# Mutating a helical minibinder against a STAS/SEC14 domain

The starting design was a 64-residue minibinder with two helices, and modelling could not settle on how it sat against its target, a STAS/SEC14 domain-containing protein from Cytophagales. Every structure here, and every verdict on whether binding rose, fell or held steady, was computed rather than measured.

Target sequence: MILQIFDNEYVACELDDSLPVLKHRWKKPLPGTIFRETLVAIQQRYVELSKSYANLAWLADTQLLGEVDEETEKWFSEVWEDLLFNKAGVKIHAVILGEDIFADYPMEKFKLQAAEKYKTHQVQLEVFSDEQEAYDWIRTR

Starting binder: QKRKKTPRQKFFAWLARHTLKIIFRAAGAEIREENPDSEERKEKLEELDELEQDFEEAMDEAEQ

A model of the two together, with the target as the first chain:
């Protein structure tokens, strides 16, 4: 049911084939170069696994991450989005942020307005306060 | 500003903005595909831009 993909100083990555979901959990803050390289490695494993698992979800546990540097912010917008959503084809994307972030930010309202009005078939993105909430959401996708 | 934001809260806000920007980009792509008529496409893209601007303002207020 759960396969360990890799586990190192900075991240644990595993496949739960019951959902299915490719989950990674960051263990601590880390240099931006290692962060970006690790994300690319996970994305490559996602591409491979998605050939065997339809509707494979992507789950990032970011509760122990700190701030990202400006270079990484630019890289997310200029490179990572394409790798994740266009090249890998992720359609179900979940992030565990911890604590109260989603209560303070109007993400669900704007997501619903965009989805209802435009009926997009692209990506379902959601943020959660804990892992169980993320798993529950993924199960109903 | 009612309270100071911690580094974790700043990261969360950045990730939330990033997440919503992806959704707005996908919606724009669908508008362009589904509306080849330049006038209807322009109107729908303007409505989407207004929604995105409202979101950014709400995020800025939440961070202040």
């Amino acid at each position: 049911m759960i396969l360990q993909i890799f586990d190192n100083e900075y991240v644990a990555c595993e496949l739960d084939d019951s959902l299915p979901v490719l989950k990674h959990r960051w263990k601590k803050p880390l240099p931006g170069t290692i962060f970006r390289e690790t994300l690319v490695a996970i994305q490559q494993r996602y591409v491979e696994l998605s050939k065997s698992y339809a509707n494979l979800a992507w789950l990032a546990d970011t509760q122990l991450l700190g701030e990202v540097d400006e270079e990484t912010e630019k890289w997310f917008s200029e490179v990572w989005e394409d790798l994740l959503f266009n090249k890998a084809g992720v359609k179900i994307h979940a992030v565990i942020l911890g604590e109260d972030i989603f209560a303070d930010y109007p993400m669900e309202k704007f997501k619903l307005q965009a989805a209802e009005k435009y009926k997009t078939h692209q990506v379902q993105l959601e943020v959660f306060s804990d892992e169980q909430e993320a798993y529950d959401w993924i199960r109903t996708r | 500003q009612k309270r100071k934001k911690t580094p974790r809260q700043k990261f969360f806000a950045w990730l939330a903005r990033h997440t919503l920007k992806i959704i707005f980009r996908a919606a724009g792509a669908e508008i362009r595909e589904e509306n080849p008529d330049s006038e209807e496409r322009k109107e729908k893209l303007e409505e989407l831009d207004e929604l995105e601007q409202d979101f950014e303002e709400a995020m800025d207020e939440a961070e202040q």

Each mutant was built on the current lead, meaning the best design up to that point, and compared with it. All mutations were in the binder.

1. With A13I and F24Y, the binder's engagement with the target was predicted to be preserved. Both positions lay in helix 1, where I13 rested against target Y105 and Y24 against target A114. The start offered no reliable contacts for comparison, and these brought no evident advantage, so it remained the current lead.

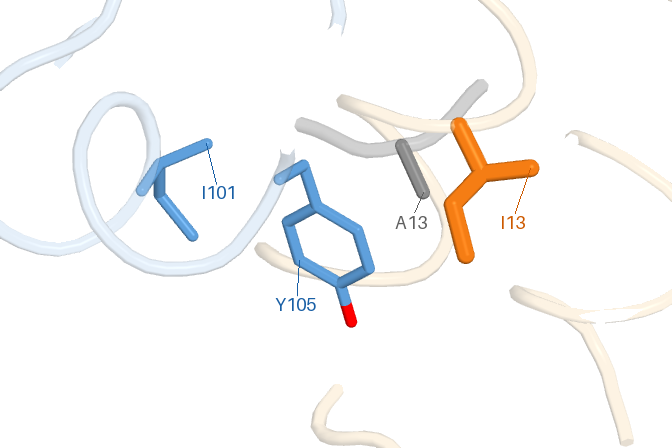
A13I beside target I101 and Y105, with the old side chain in gray, the new one in orange and the target's residues in blue. Here and below, any dashes link polar atoms that lie close in one sampled model; the text counts only contacts that most of the models share.

2. The mutant carrying K10R and I22S roughly matched the current lead in computed affinity. In helix 1, the first mutation kept a positive charge, while the second traded a hydrophobic side chain for a small polar one. The binder's placement stayed uncertain, and neither was kept.

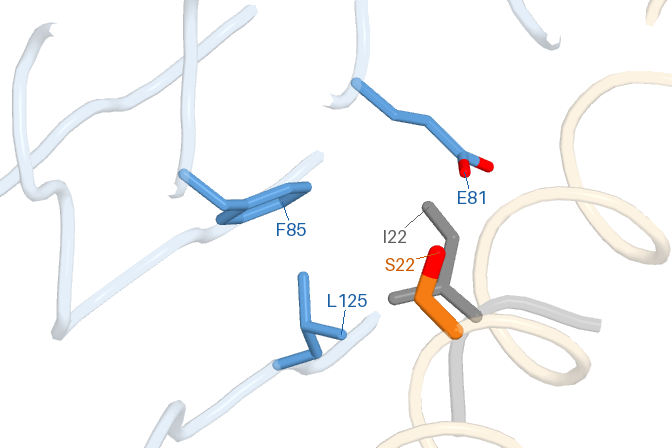
I22S, shown with target E81, F85 and L125.

3. For this binder, I22V with E30D was modelled as binding-neutral. Each mutation trimmed a carbon from a helix 1 side chain without altering its character. No dependable binding arrangement emerged, so there were no contacts to interpret, and the current lead stood.

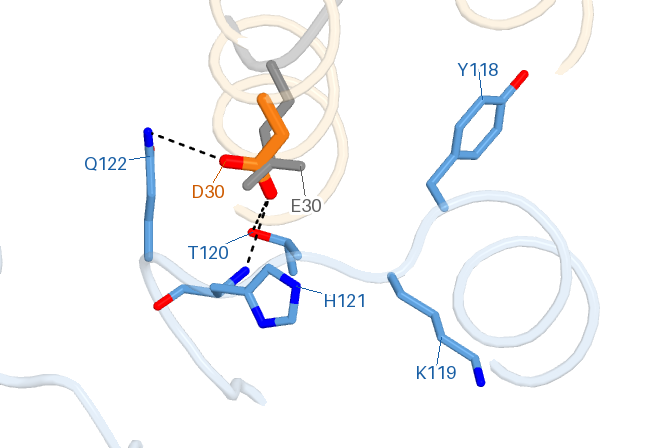
E30D and the target stretch from Y118 to Q122.

4. The K44Q mutant was expected to bind about as well as the current lead. It removed a positive charge from helix 2, and Q44 formed a hydrogen bond to target Y118. That bond came from the binder's backbone, so it said little about which side chain suited the position. The mutation was set aside.

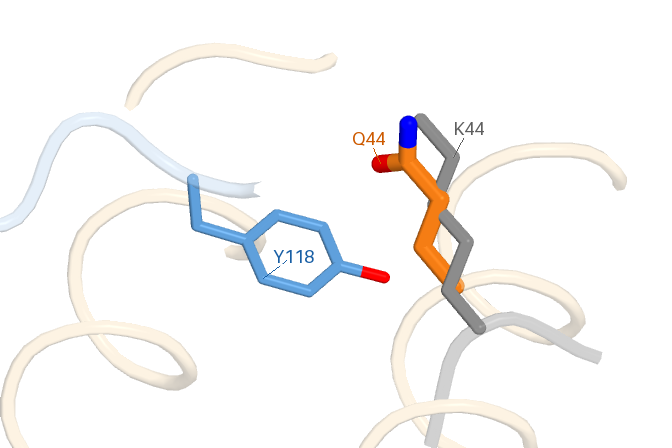
K44Q, shown with target Y118.

5. When the binder took on I22V alone, its predicted engagement was essentially unchanged. V22, in helix 1, lay against target F85 and L125, reasonable neighbours for a small hydrophobic residue. Nothing suggested that valine served there better than isoleucine, and I22 stayed.

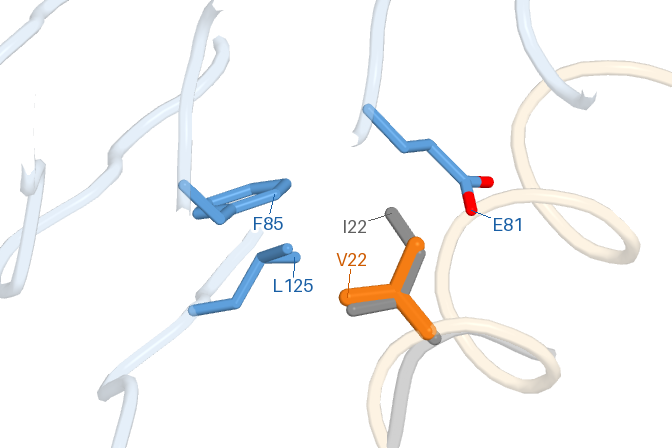
I22V alongside target E81, F85 and L125.

6. Pairing L15I with F55L left computed affinity about level with the current lead. I15 in helix 1 met target L97, and L55 in helix 2 met target F110. Both put hydrophobic side chains on hydrophobic partners, but the altered branching and the lost ring added up to no benefit, and neither was carried forward.

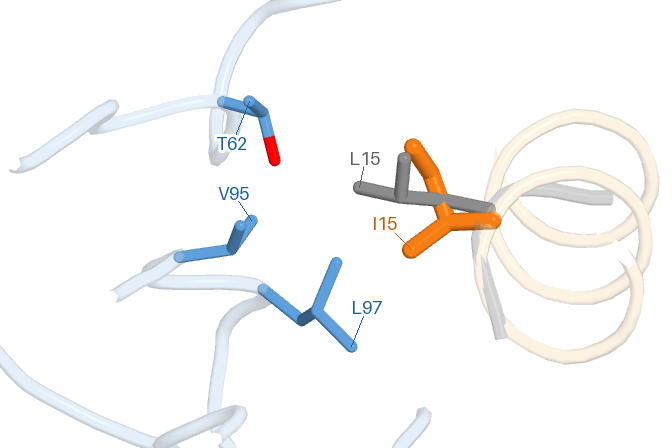
L15I with target T62, V95 and L97.

7. F11L and I22N, both in helix 1, were together predicted to be neutral for binding. L11 only grazed target T62, L65, V68 and L97, while N22 leaned on target F85. A smaller side chain and a polar amide next to an aromatic ring might ordinarily cost something, but the poorly placed start may have had little to lose. It remained the current lead.

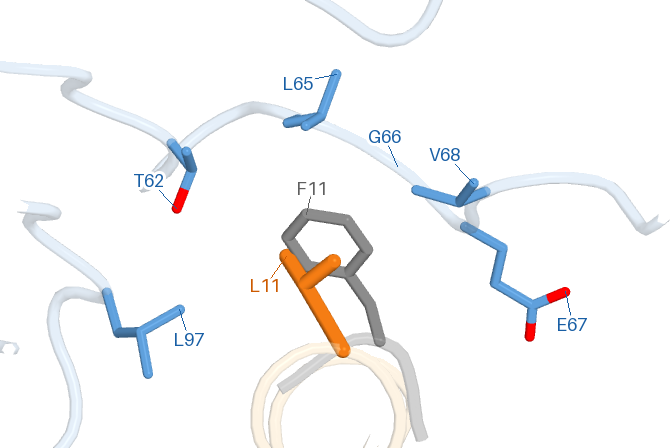
F11L with target T62, L97 and the loop from L65 to V68.

8. The K10R and I23V mutant was expected to hold the target about as tightly as the current lead. Along helix 1, R10 made only glancing contact with target Y105, and V23 sat against target L125. Both substitutions were conservative, which may be why they made so little difference, and both were dropped.

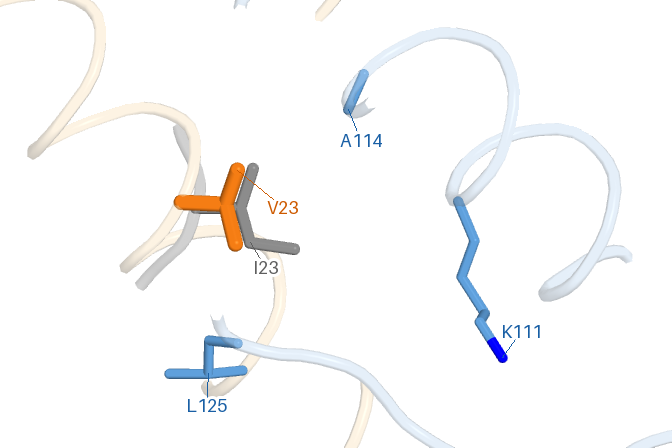
I23V, shown with target K111, A114 and L125.

9. With F12Y and L20V in helix 1, modelled engagement stayed about the same. Y12 lay against target L97 and I101, and V20 touched target M107. Tyrosine added a hydroxyl group but was still acting as a bulky ring, with no hydrogen bond to the target. The current lead was unchanged.

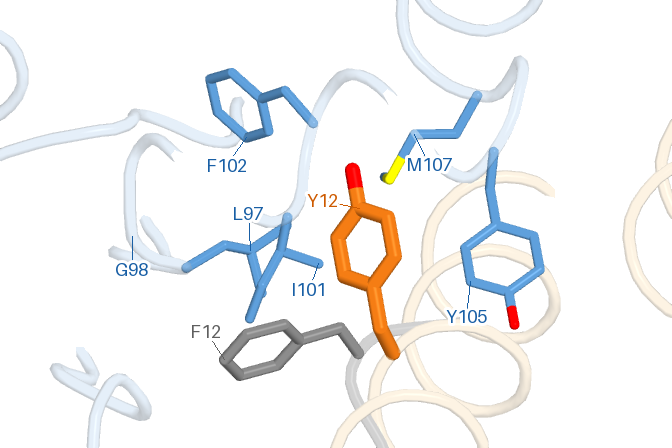
F12Y among target L97, G98, I101, F102, Y105 and M107.

10. The mutant combining E30T and M59L had a predicted affinity similar to the current lead's. It removed a negative charge from helix 1 and replaced a flexible methionine with a branched leucine in helix 2. The binder could not be placed with confidence, so contacts offered no explanation, and neither mutation was retained.

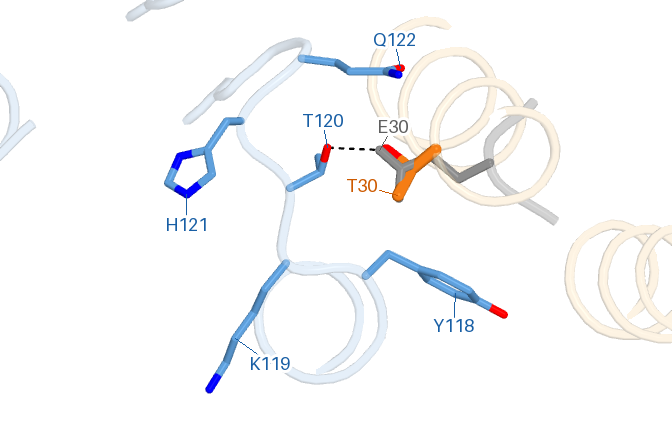
E30T beside the target loop from Y118 to Q122.

11. L15Y with F55Y was computed to neither help nor hinder binding. Each helix received a tyrosine, adding bulk at position 15 and a polar hydroxyl at both sites. The binding arrangement was unresolved, leaving it unclear whether either ring could be accommodated, and the start remained the current lead.

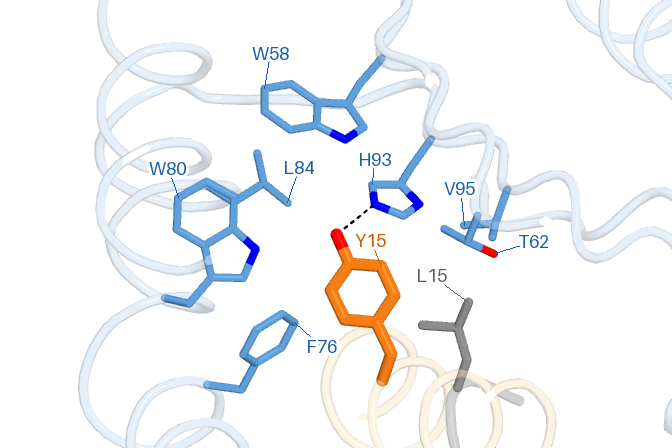
L15Y with target W58, T62, F76, W80, L84, H93 and V95.

12. The L51F mutant was predicted to bind the target far more tightly than the current lead. Where the leucine design had no settled position, F51 in helix 2 nestled against F110, Q113 and A114 on a target helix and Y118 in the loop just beyond. A phenyl ring is broader and flatter than leucine, and it plausibly filled the space over the small A114, between the target's aromatic residues, well enough to anchor the binder. As the only mutation, L51F earned the credit, and this mutant became the current lead.

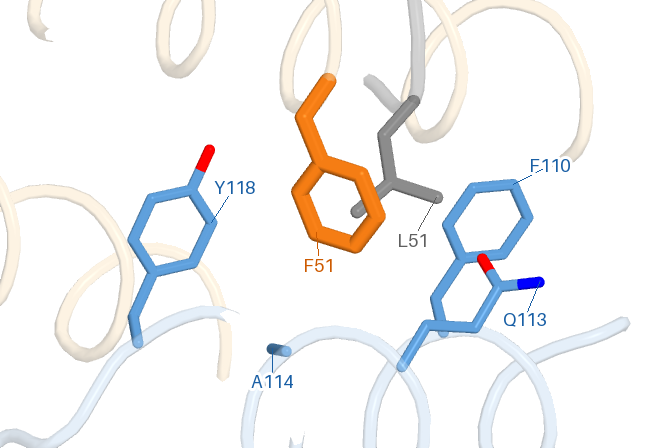
L51F with target F110, Q113, A114 and Y118.

13. Adding L20F and E30D to helix 1 enhanced the binder's predicted engagement. L20 had touched target M107 and V127, whereas F20 lay against M107, F110 and K111, reaching the same target helix as the binder's F51. E30 had formed a hydrogen bond with target H121; the shorter D30 bonded to that residue's backbone and fitted against both T120 and H121.

    Elsewhere, binder R8 gained contact with target G66 but lost its packing and salt bridge with target E99. Binder F12 picked up target Q63 and I101, and binder K5 left target D104. A wider aromatic patch or a closer fit to the loop could explain the gain, but the two mutations were not separated. E30D had been part of a neutral pair in mutant 3, though in a design with no settled position. Both mutations joined L51F in the current lead.

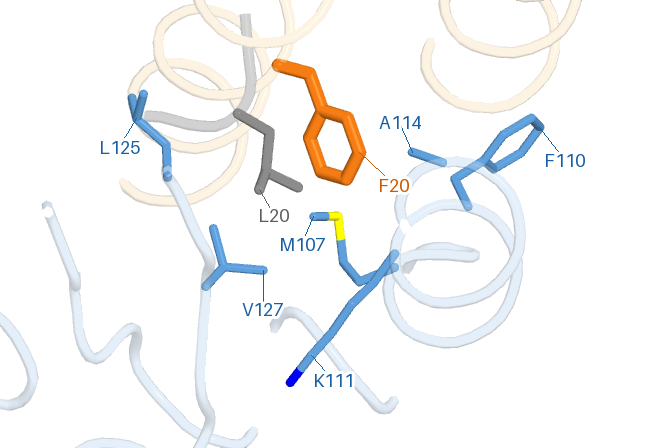
L20F among target M107, F110, K111, A114, L125 and V127.

14. With F12Q and D54E, computed affinity increased relative to the current lead. In helix 1, F12 had pressed against target T62, Q63, L97, G98 and I101. Q12 kept the I101 contact and made hydrogen bonds to the target backbone at T62 and G98. In helix 2, D54 had scarcely reached target F110, while the longer E54 rested against it.

    Binder Q9 also switched its hydrogen bond from target D104 to D100, binder R8 lost a bond to the backbone of target L65, and binder W14 lost contact with target V68. Loops often leave backbone groups free for hydrogen bonding, which an amide can satisfy and a phenyl ring cannot. That may have helped, as may the extra reach at position 54, but neither mutation was tested alone. Both were carried into the current lead.

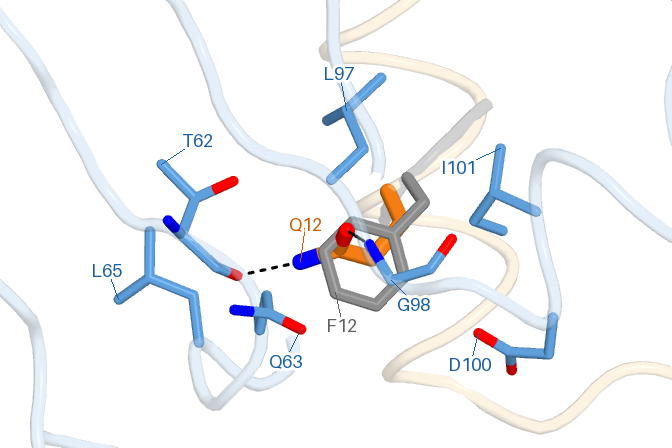
F12Q with target T62, Q63, L65, L97, G98, D100 and I101.

15. For this binder, Q12K was predicted to be binding-neutral. Lysine kept the contact with target I101, exchanged glutamine's bonds to the target backbone at T62 and G98 for bonds at Q63 and L97, and added a salt bridge to target D100. Meanwhile, binder Q9 moved its hydrogen bond from target D100 to D104, binder F11 lost target G66, and binder D30 lost target T120. The gains and losses may have cancelled, with K12 taking over a partner that Q9 already served. The current lead kept Q12.

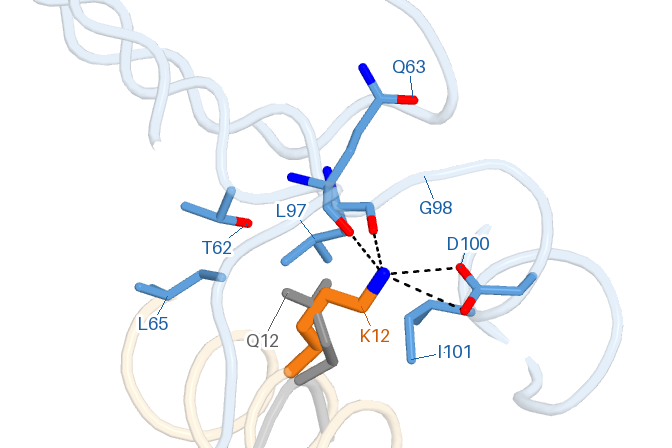
Q12K beside target T62, Q63, L97, G98, D100 and I101.

16. The K5R and Q12K mutant was expected to bind about as well as the current lead. K5, in the loop before helix 1, had rested on target D104 and Y105. R5 did the same and added hydrogen bonds to Y105 and the backbone of D104. K12 again replaced glutamine's bonds with ones to the target backbone at Q63 and L97, paired with target D100, and touched target Q63 and I101.

    Binder R8 gained contact with target L64 but gave up its bond to the backbone of target Q63 and its salt bridge with target D100, and binder Q9 lost its bond to D100 too. The binder's side chains appeared to be competing for the same partners, and neither mutation was kept.

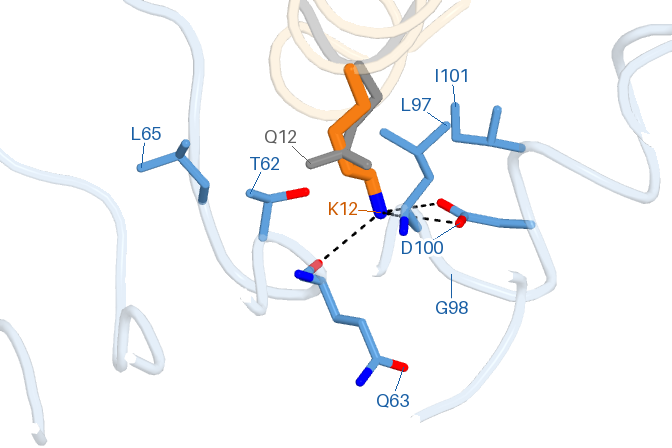
Q12K in the double mutant, with target T62, Q63, L97, G98, D100 and I101.

The best design overall was mutant 14, carrying F12Q, L20F, E30D, L51F and D54E. It was predicted to bind far better than the start, and its interface was modelled with confidence.

Final binder: QKRKKTPRQKFQAWLARHTFKIIFRAAGADIREENPDSEERKEKLEELDEFEQEFEEAMDEAEQ

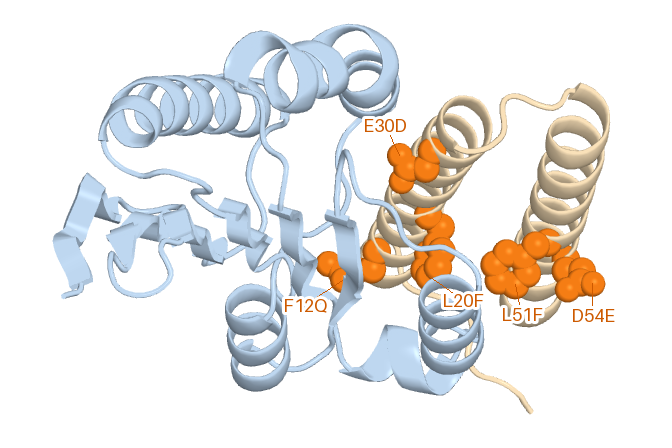
The whole final complex, with the target in pale blue, the binder in pale orange and the side chains that differ from the start as orange spheres.

What the predictions favored most clearly was an aromatic ring at binder position 51, set against target F110, Q113, A114 and Y118. Target F110 was a hub, also meeting binder F20, E54, F55 and A58. Phenylalanine at 20 and glutamate at 54 were favored too, although each arrived with a second mutation. Helix 1 supplied more hydrophobic surface in the final model: F11 lay on the target loop from L65 to V68, W14 on target E73 and F76, L15 on target T62 and L97, and I22 and I23 on target L125.

Around that core, the predictions favored polar side chains able to reach the target's loop backbone. Glutamine or lysine did this at binder position 12, and aspartate at position 30 did it at target H121. The target's acidic residues had partners as well, with binder R8 and Q9 on D100 and binder H18 and R25 on E81.

The predictions argued against keeping the smaller leucine at position 51, since no mutation tried elsewhere made up for it, and against reading neutral results in that unsettled design as proof that a position tolerates change. They also gave no reward for adding positive charge near target D100 once it had partners. They favored a binder with an aromatic anchor, a continuous hydrophobic face, and polar groups at the edges that complement the target's loops.